# Tuning a minibinder for an Achromobacter SUKH-3 protein

The target is a SUKH-3 domain containing protein from an unclassified Achromobacter.

Target sequence: MSGVPDSIVALLREAGWQAPPDDGARDPAGERLLASLAGLSLGKTGAGRETAASDVAFYERPCEPDEDESLEGLPWRGRTGPLRAVADAHHNHMIVLLDAAGAAYVYTVPDGKLYRLGASLGEALERLLLGIGYGPAIDEDD

Starting binder: PRKVEEILADPKNAYLFQSIVDIMAATGAGPESIRKALKQFEGLSEEEIEELQKHVEEELKKR

The predicted pose of the binder on its target:
């Protein structure tokens, strides 16, 4: 019920993570999970299960879509809606983004691609931290 | 056309080269993504891009 896969719980705890209270409340966009991760640096780069594993460094506060021109100009806006940035990944070469529903994406800065990593931040963290394949990049807006 | 060693002697270019290798290792993206990322280098000829792409691919084989 922590909102993260069991496979990464130990790694999060090693970084100082304290799971949000389990009081039965819903966490519909993963806001409580995200708040619990603020400012944490997770994992390290290296060999992963399918691809290279990534480190993830959460910002203290998410960067909202209207606070950064590069976020407003992303060519997937029609498919994802507004995206907010919550973390850097893989030596800051990737940006972790969330949509309004809490689905998680990664934007790869050098080649300008977007990948949907999961319906939740927890699923995305598993792929990033353990080096599980991201699947295909998302098609850009028409 | 410049040799790859000469291109990468500039620290800005060396950093960008390494960032491309790193993300390709994480994403598994193919040659099209490598080439797209290499277009971010300033002032490269088509021949220079082709040589840099070969070097990215060689670096990925070492992993």
């Amino acid at each position: 019920m922590s909102g993260v896969p069991d496979s990464i719980v130990a790694l999060l705890r090693e970084a100082g993570w304290q799971a949000p209270p389990d009081d039965g409340a819903r966490d519909p966009a993963g806001e409580r999970l995200l708040a619990s991760l603020a400012g944490l640096s997770l994992g390290k780069t290296g060999a992963g299960r399918e691809t290279a594993a990534s480190d993830v460094a959460f910002y203290e506060r998410p960067c909202e879509p209207d606070e950064d021109e590069s976020l407003e100009g992303l060519p997937w806006r029609g498919r994802t809606g507004p995206l907010r940035a919550v973390a850097d990944a893989h030596h800051n070469h990737m940006i972790v983004l969330l949509d309004a529903a809490g689905a998680a994406y990664v934007y790869t800065v050098p080649d300008g691609k977007l990948y949907r990593l999961g319906a939740s931040l927890g699923e995305a963290l598993e792929r990033l931290l353990l080096g599980i394949g991201y699947g295909p990049a998302i098609d850009e807006d028409d | 056309p410049r040799k790859v060693e000469e291109i990468l002697a500039d620290p800005k270019n060396a950093y960008l080269f390494q960032s491309i290798v790193d993300i390709m290792a994480a994403t598994g993206a193919g040659p099209e993504s490598i080439r797209k990322a290499l277009k971010q280098f300033e002032g490269l000829s088509e021949e220079e891009i082709e040589e840099l792409q070969k070097h990215v691919e060689e670096e990925l084989k070492k992993r």

Every structure and outcome here comes from computer prediction rather than experiment.

## The binder's second and third helices

What happens if we swap the binder's isoleucine 20 to leucine and lysine 36 to aspartate?

Result: Predicted affinity rises, making this mutant the parent for further swaps. On helix 2, Leu20 rests against target Pro110 and Asp111, where isoleucine only grazed Pro110. On helix 3, Asp36 trades lysine's contacts with target Asp111 and Glu140 for a salt bridge to Lys113. Either swap could be responsible.

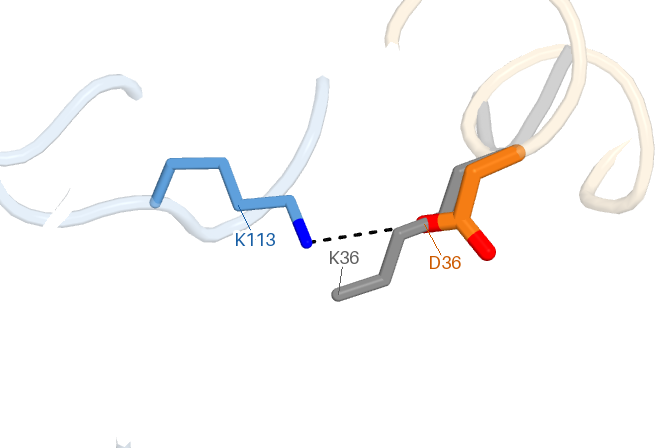
Lysine 36 to aspartate near target Lys113, old binder overlaid on the new pose, with the old side chain gray, the new orange and the target blue. The close-ups each come from a single predicted structure, whose polar contacts are dashed; only those that persist from model to model count as bonds in the text.

What about leucine 20 to lysine with isoleucine 23 to valine?

Result: The mutant scores far below the parent. Lys20 replaces leucine's packing with a hydrogen bond to the target's Pro110 backbone, while the shorter Val23 loses target Met94 and Asp111. Reduced nonpolar contact is a plausible cause.

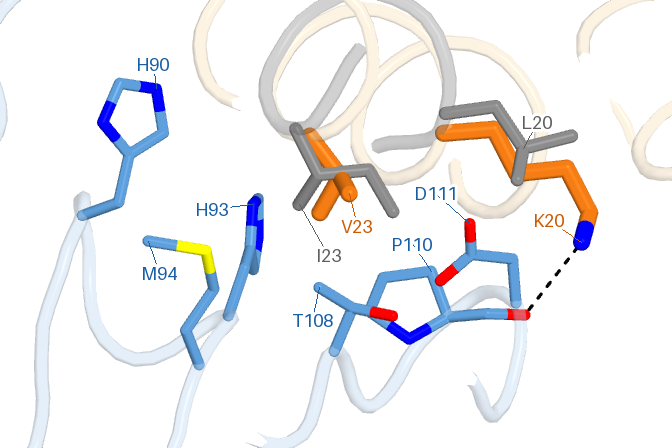
Swaps to Lys20 and Val23 near target Met94, Pro110 and Asp111.

How do leucine 20 to proline, methionine 24 to lysine and alanine 26 to valine fare?

Result: Predicted affinity falls steeply, and the binder cannot be placed reliably. Proline may disrupt helix 2 where leucine met target Pro110, though the other swaps could contribute.

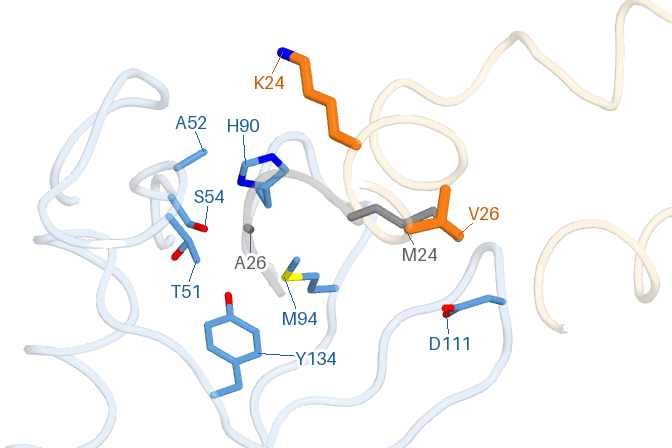
Swaps to Lys24 and Val26, overlaid on the parent's pose, near target Thr51, His90 and Asp111.

And serine 19 to leucine with leucine 20 to phenylalanine?

Result: The pair comes out far behind in the prediction, with no dependable binding arrangement. Both original residues lie against target Pro110, so larger side chains may crowd that loop.

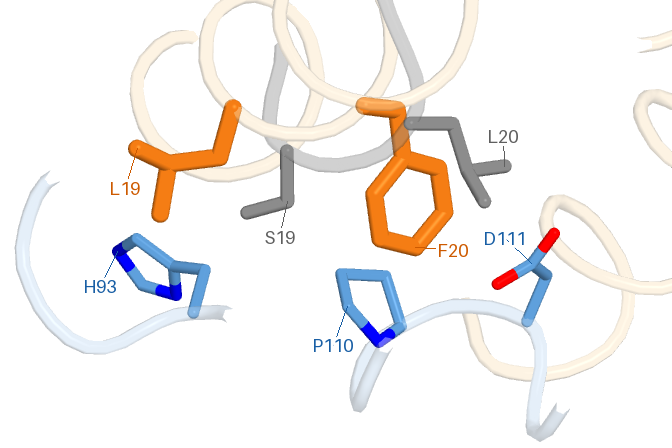
Swaps to Leu19 and Phe20 near target His93, Pro110 and Asp111.

What does glutamine 40 to phenylalanine do?

Result: It is predicted to be very damaging and leaves the binder's position uncertain. Glutamine hydrogen-bonds to the target's Pro110 backbone, a polar spot that probably suits a nonpolar ring poorly.

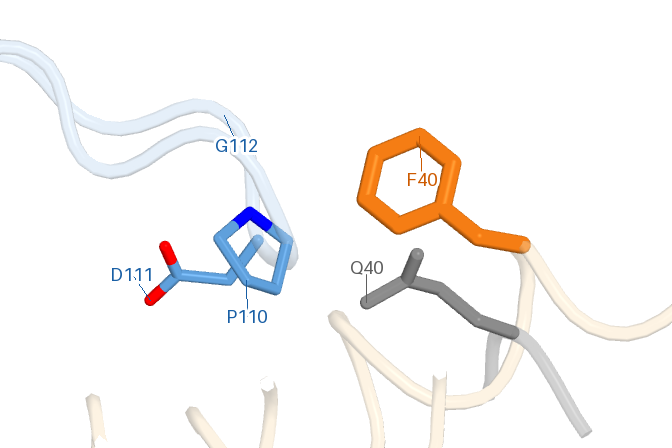
The swap to Phe40 near target Pro110, Asp111 and Gly112.

## Around target Thr51, His90 and Pro110

What follows from leucine 20 to valine with alanine 26 to leucine?

Result: Predicted affinity falls sharply. Leu26 keeps alanine's backbone hydrogen bond to target Thr51 and adds packing against Thr51, Ala52, His90, Met94 and Tyr134. Val20, however, only brushes target Pro110. That loss, or crowding at position 26, may outweigh the added contact.

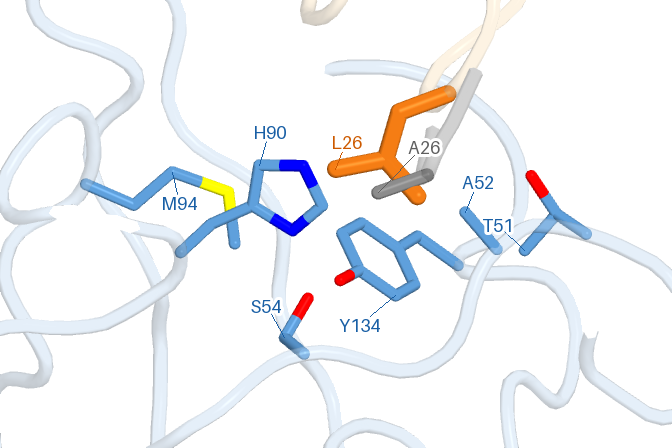
The swap to Leu26 among target Thr51, His90, Met94 and Tyr134.

How about alanine 26 to serine alone?

Result: This mutant scores far below the parent and yields no trustworthy complex. Alanine bonds to target Thr51 through its backbone, which serine shares, so the cost may lie in burying a hydroxyl without a partner.

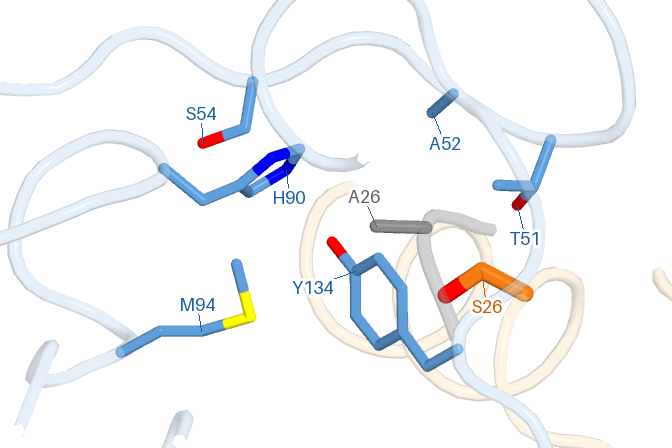
The swap to Ser26 among target Thr51, His90 and Met94.

What if we combine arginine 2 to lysine, serine 19 to glutamate and alanine 37 to glycine?

Result: The mutant comes out ahead in the prediction and becomes the parent. The longer Glu19 keeps serine's contact with target Pro110 and also reaches His93. Binder position 2 still makes no lasting contact, and position 37 still skims target Asp111. Elsewhere, Ala26 meets target His90, and Gln40 exchanges its hydrogen bond for packing against target Asp111. No single swap can be credited.

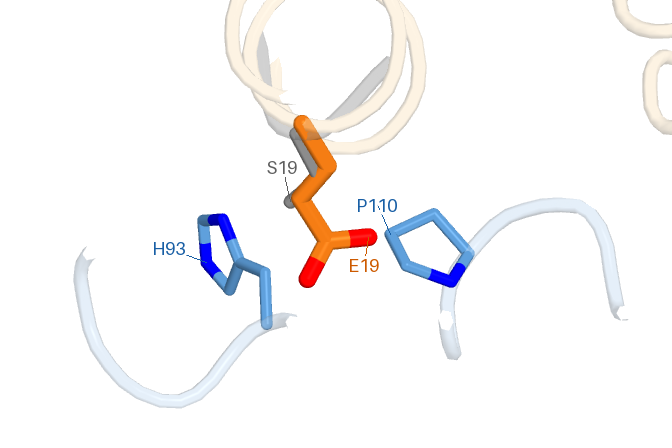
The swap to Glu19 beside target His93 and Pro110.

Where do glutamine 18 to glutamate and glutamine 40 to histidine lead?

Result: The pair is predicted to be tolerated, scoring about level, and the parent stays. Position 18 has no stable contact either way. His40 adds a hydrogen bond to the target's Asp111 backbone, and binder Asp22 gains bonds to target histidines, without evident benefit.

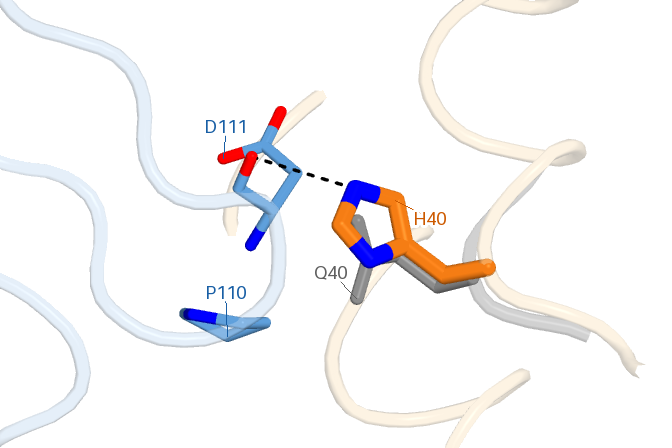
The swap to His40 beside target Pro110 and Asp111.

What of alanine 25 to valine with alanine 26 to lysine?

Result: Predicted affinity falls a long way, and no convincing placement emerges. The alanines' backbones hydrogen-bond to target Ala52 and Thr51, a close approach that bulkier residues may obstruct.

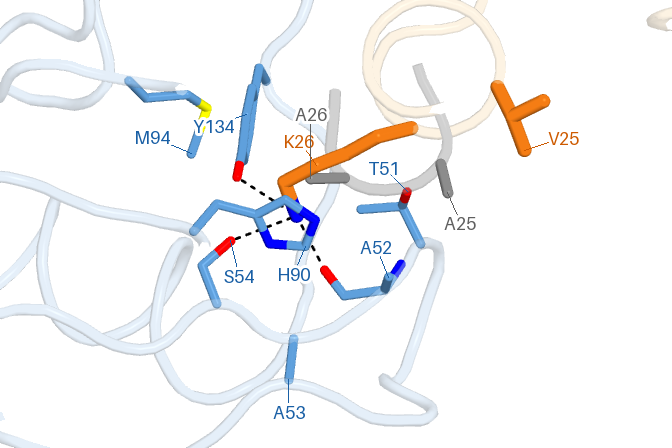
Swaps to Val25 and Lys26 near target Thr51, Ala52 and His90.

## Beside target Asp111

How does glutamine 40 to histidine do by itself?

Result: It scores below the parent. Both residues lean on target Asp111, so the contacts leave the drop unexplained. Comparison with the earlier pair suggests that Glu18 offset it there.

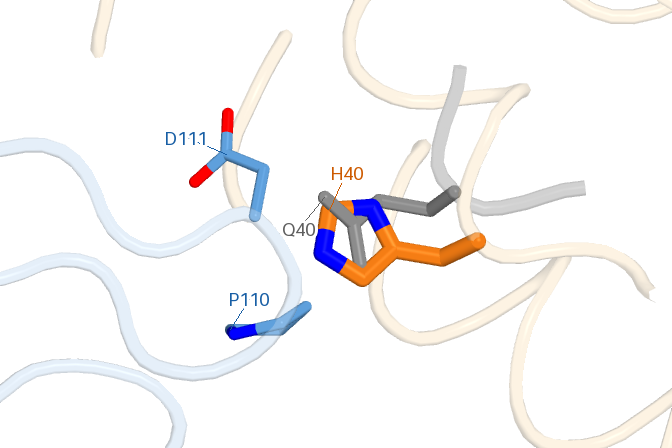
The lone swap to His40 near target Pro110 and Asp111.

And methionine 24 to tyrosine?

Result: The swap is predicted to be advantageous and joins the parent. Methionine had no persistent contact, and tyrosine only grazes target Asp111. Meanwhile, binder Asp22 gains hydrogen bonds to target His90, His91 and His93. The benefit may be indirect, although those bonds also appeared in the Glu18/His40 mutant without a gain.

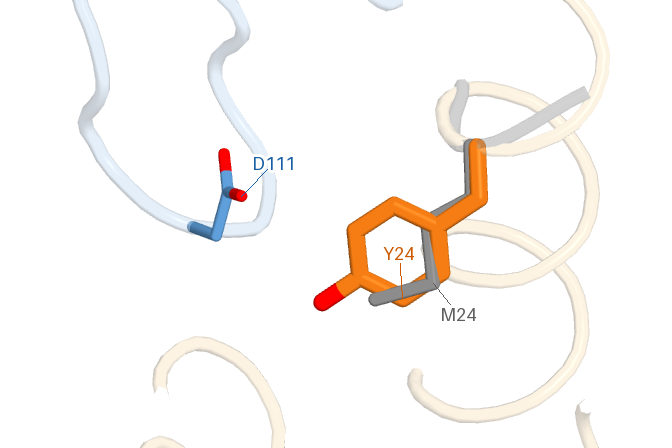
The swap to Tyr24 beside target Asp111.

## The target's histidines and their neighbors

What happens with aspartate 22 to lysine?

Result: The mutant lands far behind in the prediction. Lys22 keeps the backbone bond to target His90 but loses the side-chain bonds to His90, His91 and His93. Unlike aspartate, charged lysine cannot accept hydrogen bonds through its side chain, which probably matters here.

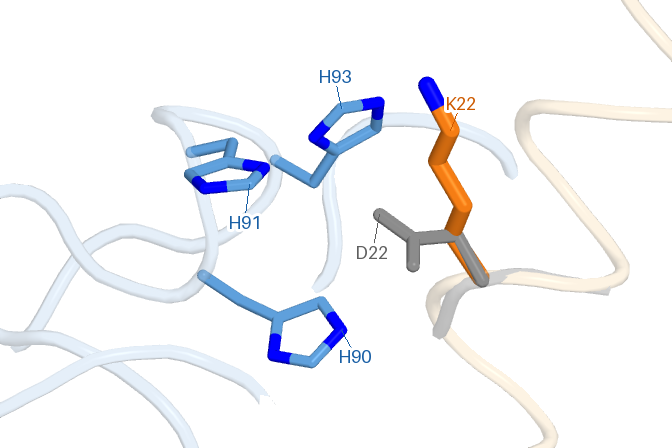
The swap to Lys22 near target His90, His91 and His93.

How do alanine 26 to valine and glutamine 40 to arginine compare with the parent?

Result: They score far below it. Val26 adds contact with target Ala52, Met94 and Tyr134, and Arg40 bonds to the target backbone at Pro110 and Asp111. But binder Asp22 loses target His91 and Ile23 loses target Met94, suggesting that helix 2 is nudged out of place.

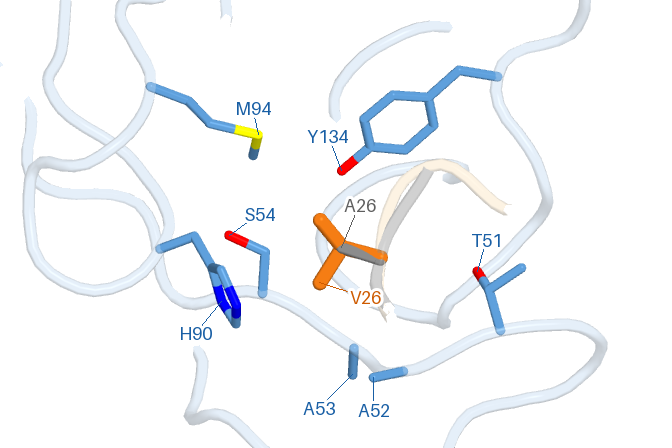
The swap to Val26 among target Ala52, His90, Met94 and Tyr134.

What about glutamate 19 to threonine, aspartate 22 to glutamine and isoleucine 23 to leucine?

Result: Predicted affinity falls heavily. Thr19 and Leu23 retain their predecessors' partners, but neutral Gln22 loses the side-chain bonds to target His90 and His91. Binder Leu20 also loses its packing, and Thr27 its backbone bond to target Tyr134, so the cause may be shared.

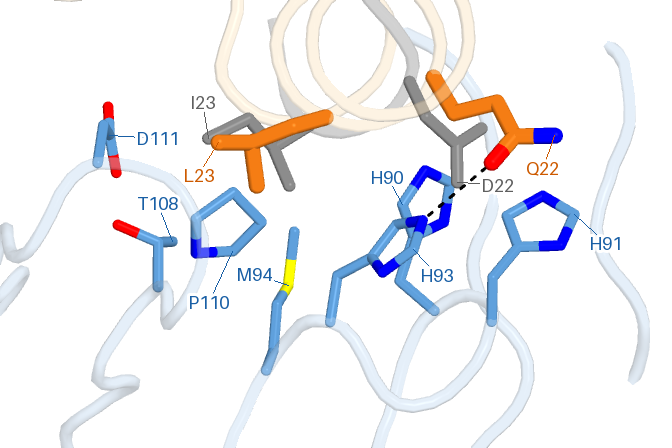
Swaps to Gln22 and Leu23 near target His91, His93, Met94 and Pro110.

What does aspartate 22 to proline bring?

Result: It is predicted to be severely damaging. The hydrogen bonds from position 22 vanish, leaving faint contact with target His90 and His93. Proline may also distort the helix.

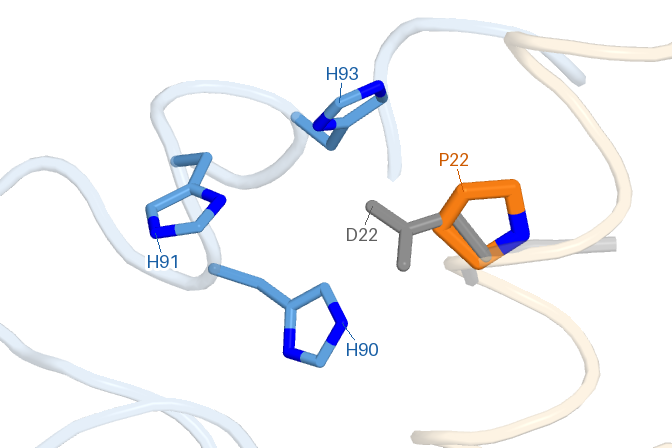
The swap to Pro22 near target His90, His91 and His93.

How does glutamate 19 to tyrosine fare?

Result: It comes out far behind in the prediction. Tyrosine meets target His93 and Pro110 just as glutamate does, so the contacts offer no clear explanation. Lost charge or extra bulk could matter.

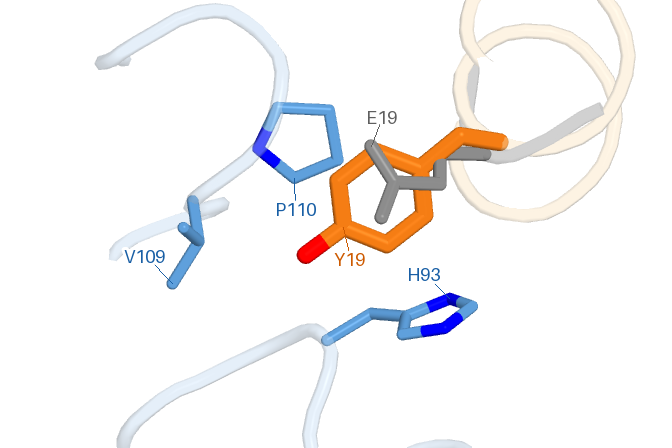
The swap to Tyr19 near target His93, Val109 and Pro110.

And leucine 16 to aspartate, glutamate 19 to aspartate and leucine 20 to methionine?

Result: The mutant scores far below the parent. Asp16 loses leucine's slight contact with target Pro110, Asp19 keeps glutamate's partners, and Met20 only skims target Pro110 and Asp111. Thinner nonpolar cover over the proline may be the cause.

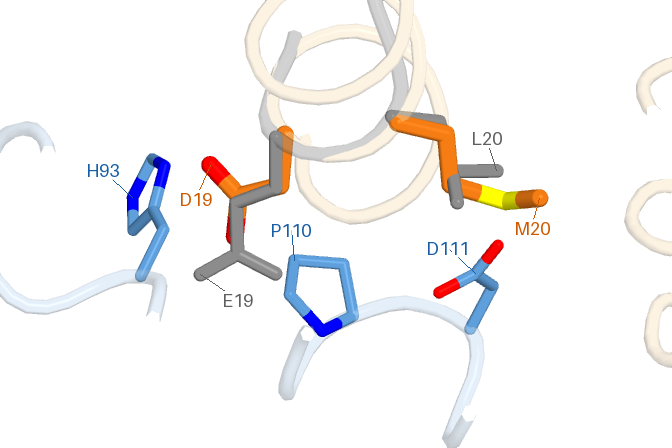
Swaps to Asp19 and Met20 near target His93, Pro110 and Asp111.

## The whole interface

The best design carries Lys2, Glu19, Leu20, Tyr24, Asp36 and Gly37. Its interface is confidently modelled, and its predicted affinity is far above the starting binder's.

Final binder: PKKVEEILADPKNAYLFQELVDIYAATGAGPESIRDGLKQFEGLSEEEIEELQKHVEEELKKR

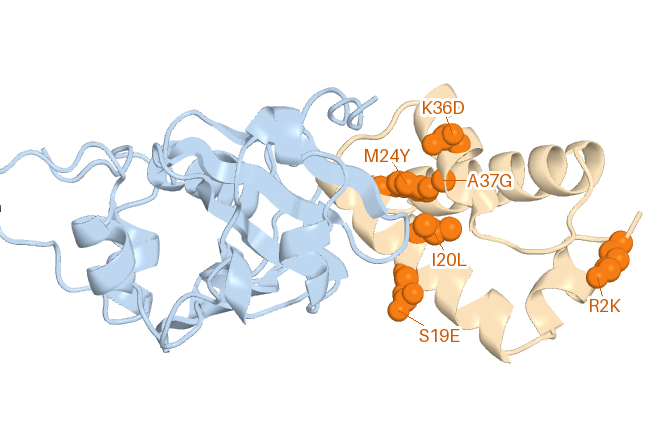
The final complex, with the target pale blue, the binder pale orange and changed side chains as orange spheres.

The predictions favor an interface carried mainly by binder helix 2. Position 22 suits aspartate, hydrogen-bonded to target His90, His91 and His93. Nonpolar Leu20 and Ile23 cover the target's Pro110 region, with Glu19 alongside, although positions 20 and 23 were only changed in combinations. Small alanines at 25 and 26 sit where the backbone bonds to target Ala52 and Thr51, and Thr27 meets target Tyr115 and Tyr134. Tyrosine is favored over methionine at 24 despite little direct contact. On helix 3, the best design pairs Asp36 with target Lys113 and keeps Gln40 against target Asp111.

The predictions argue against proline in helix 2, lysine at 22, aromatic residues at 19 or 40, and serine or, probably, anything bulkier at 26, even when it adds contacts.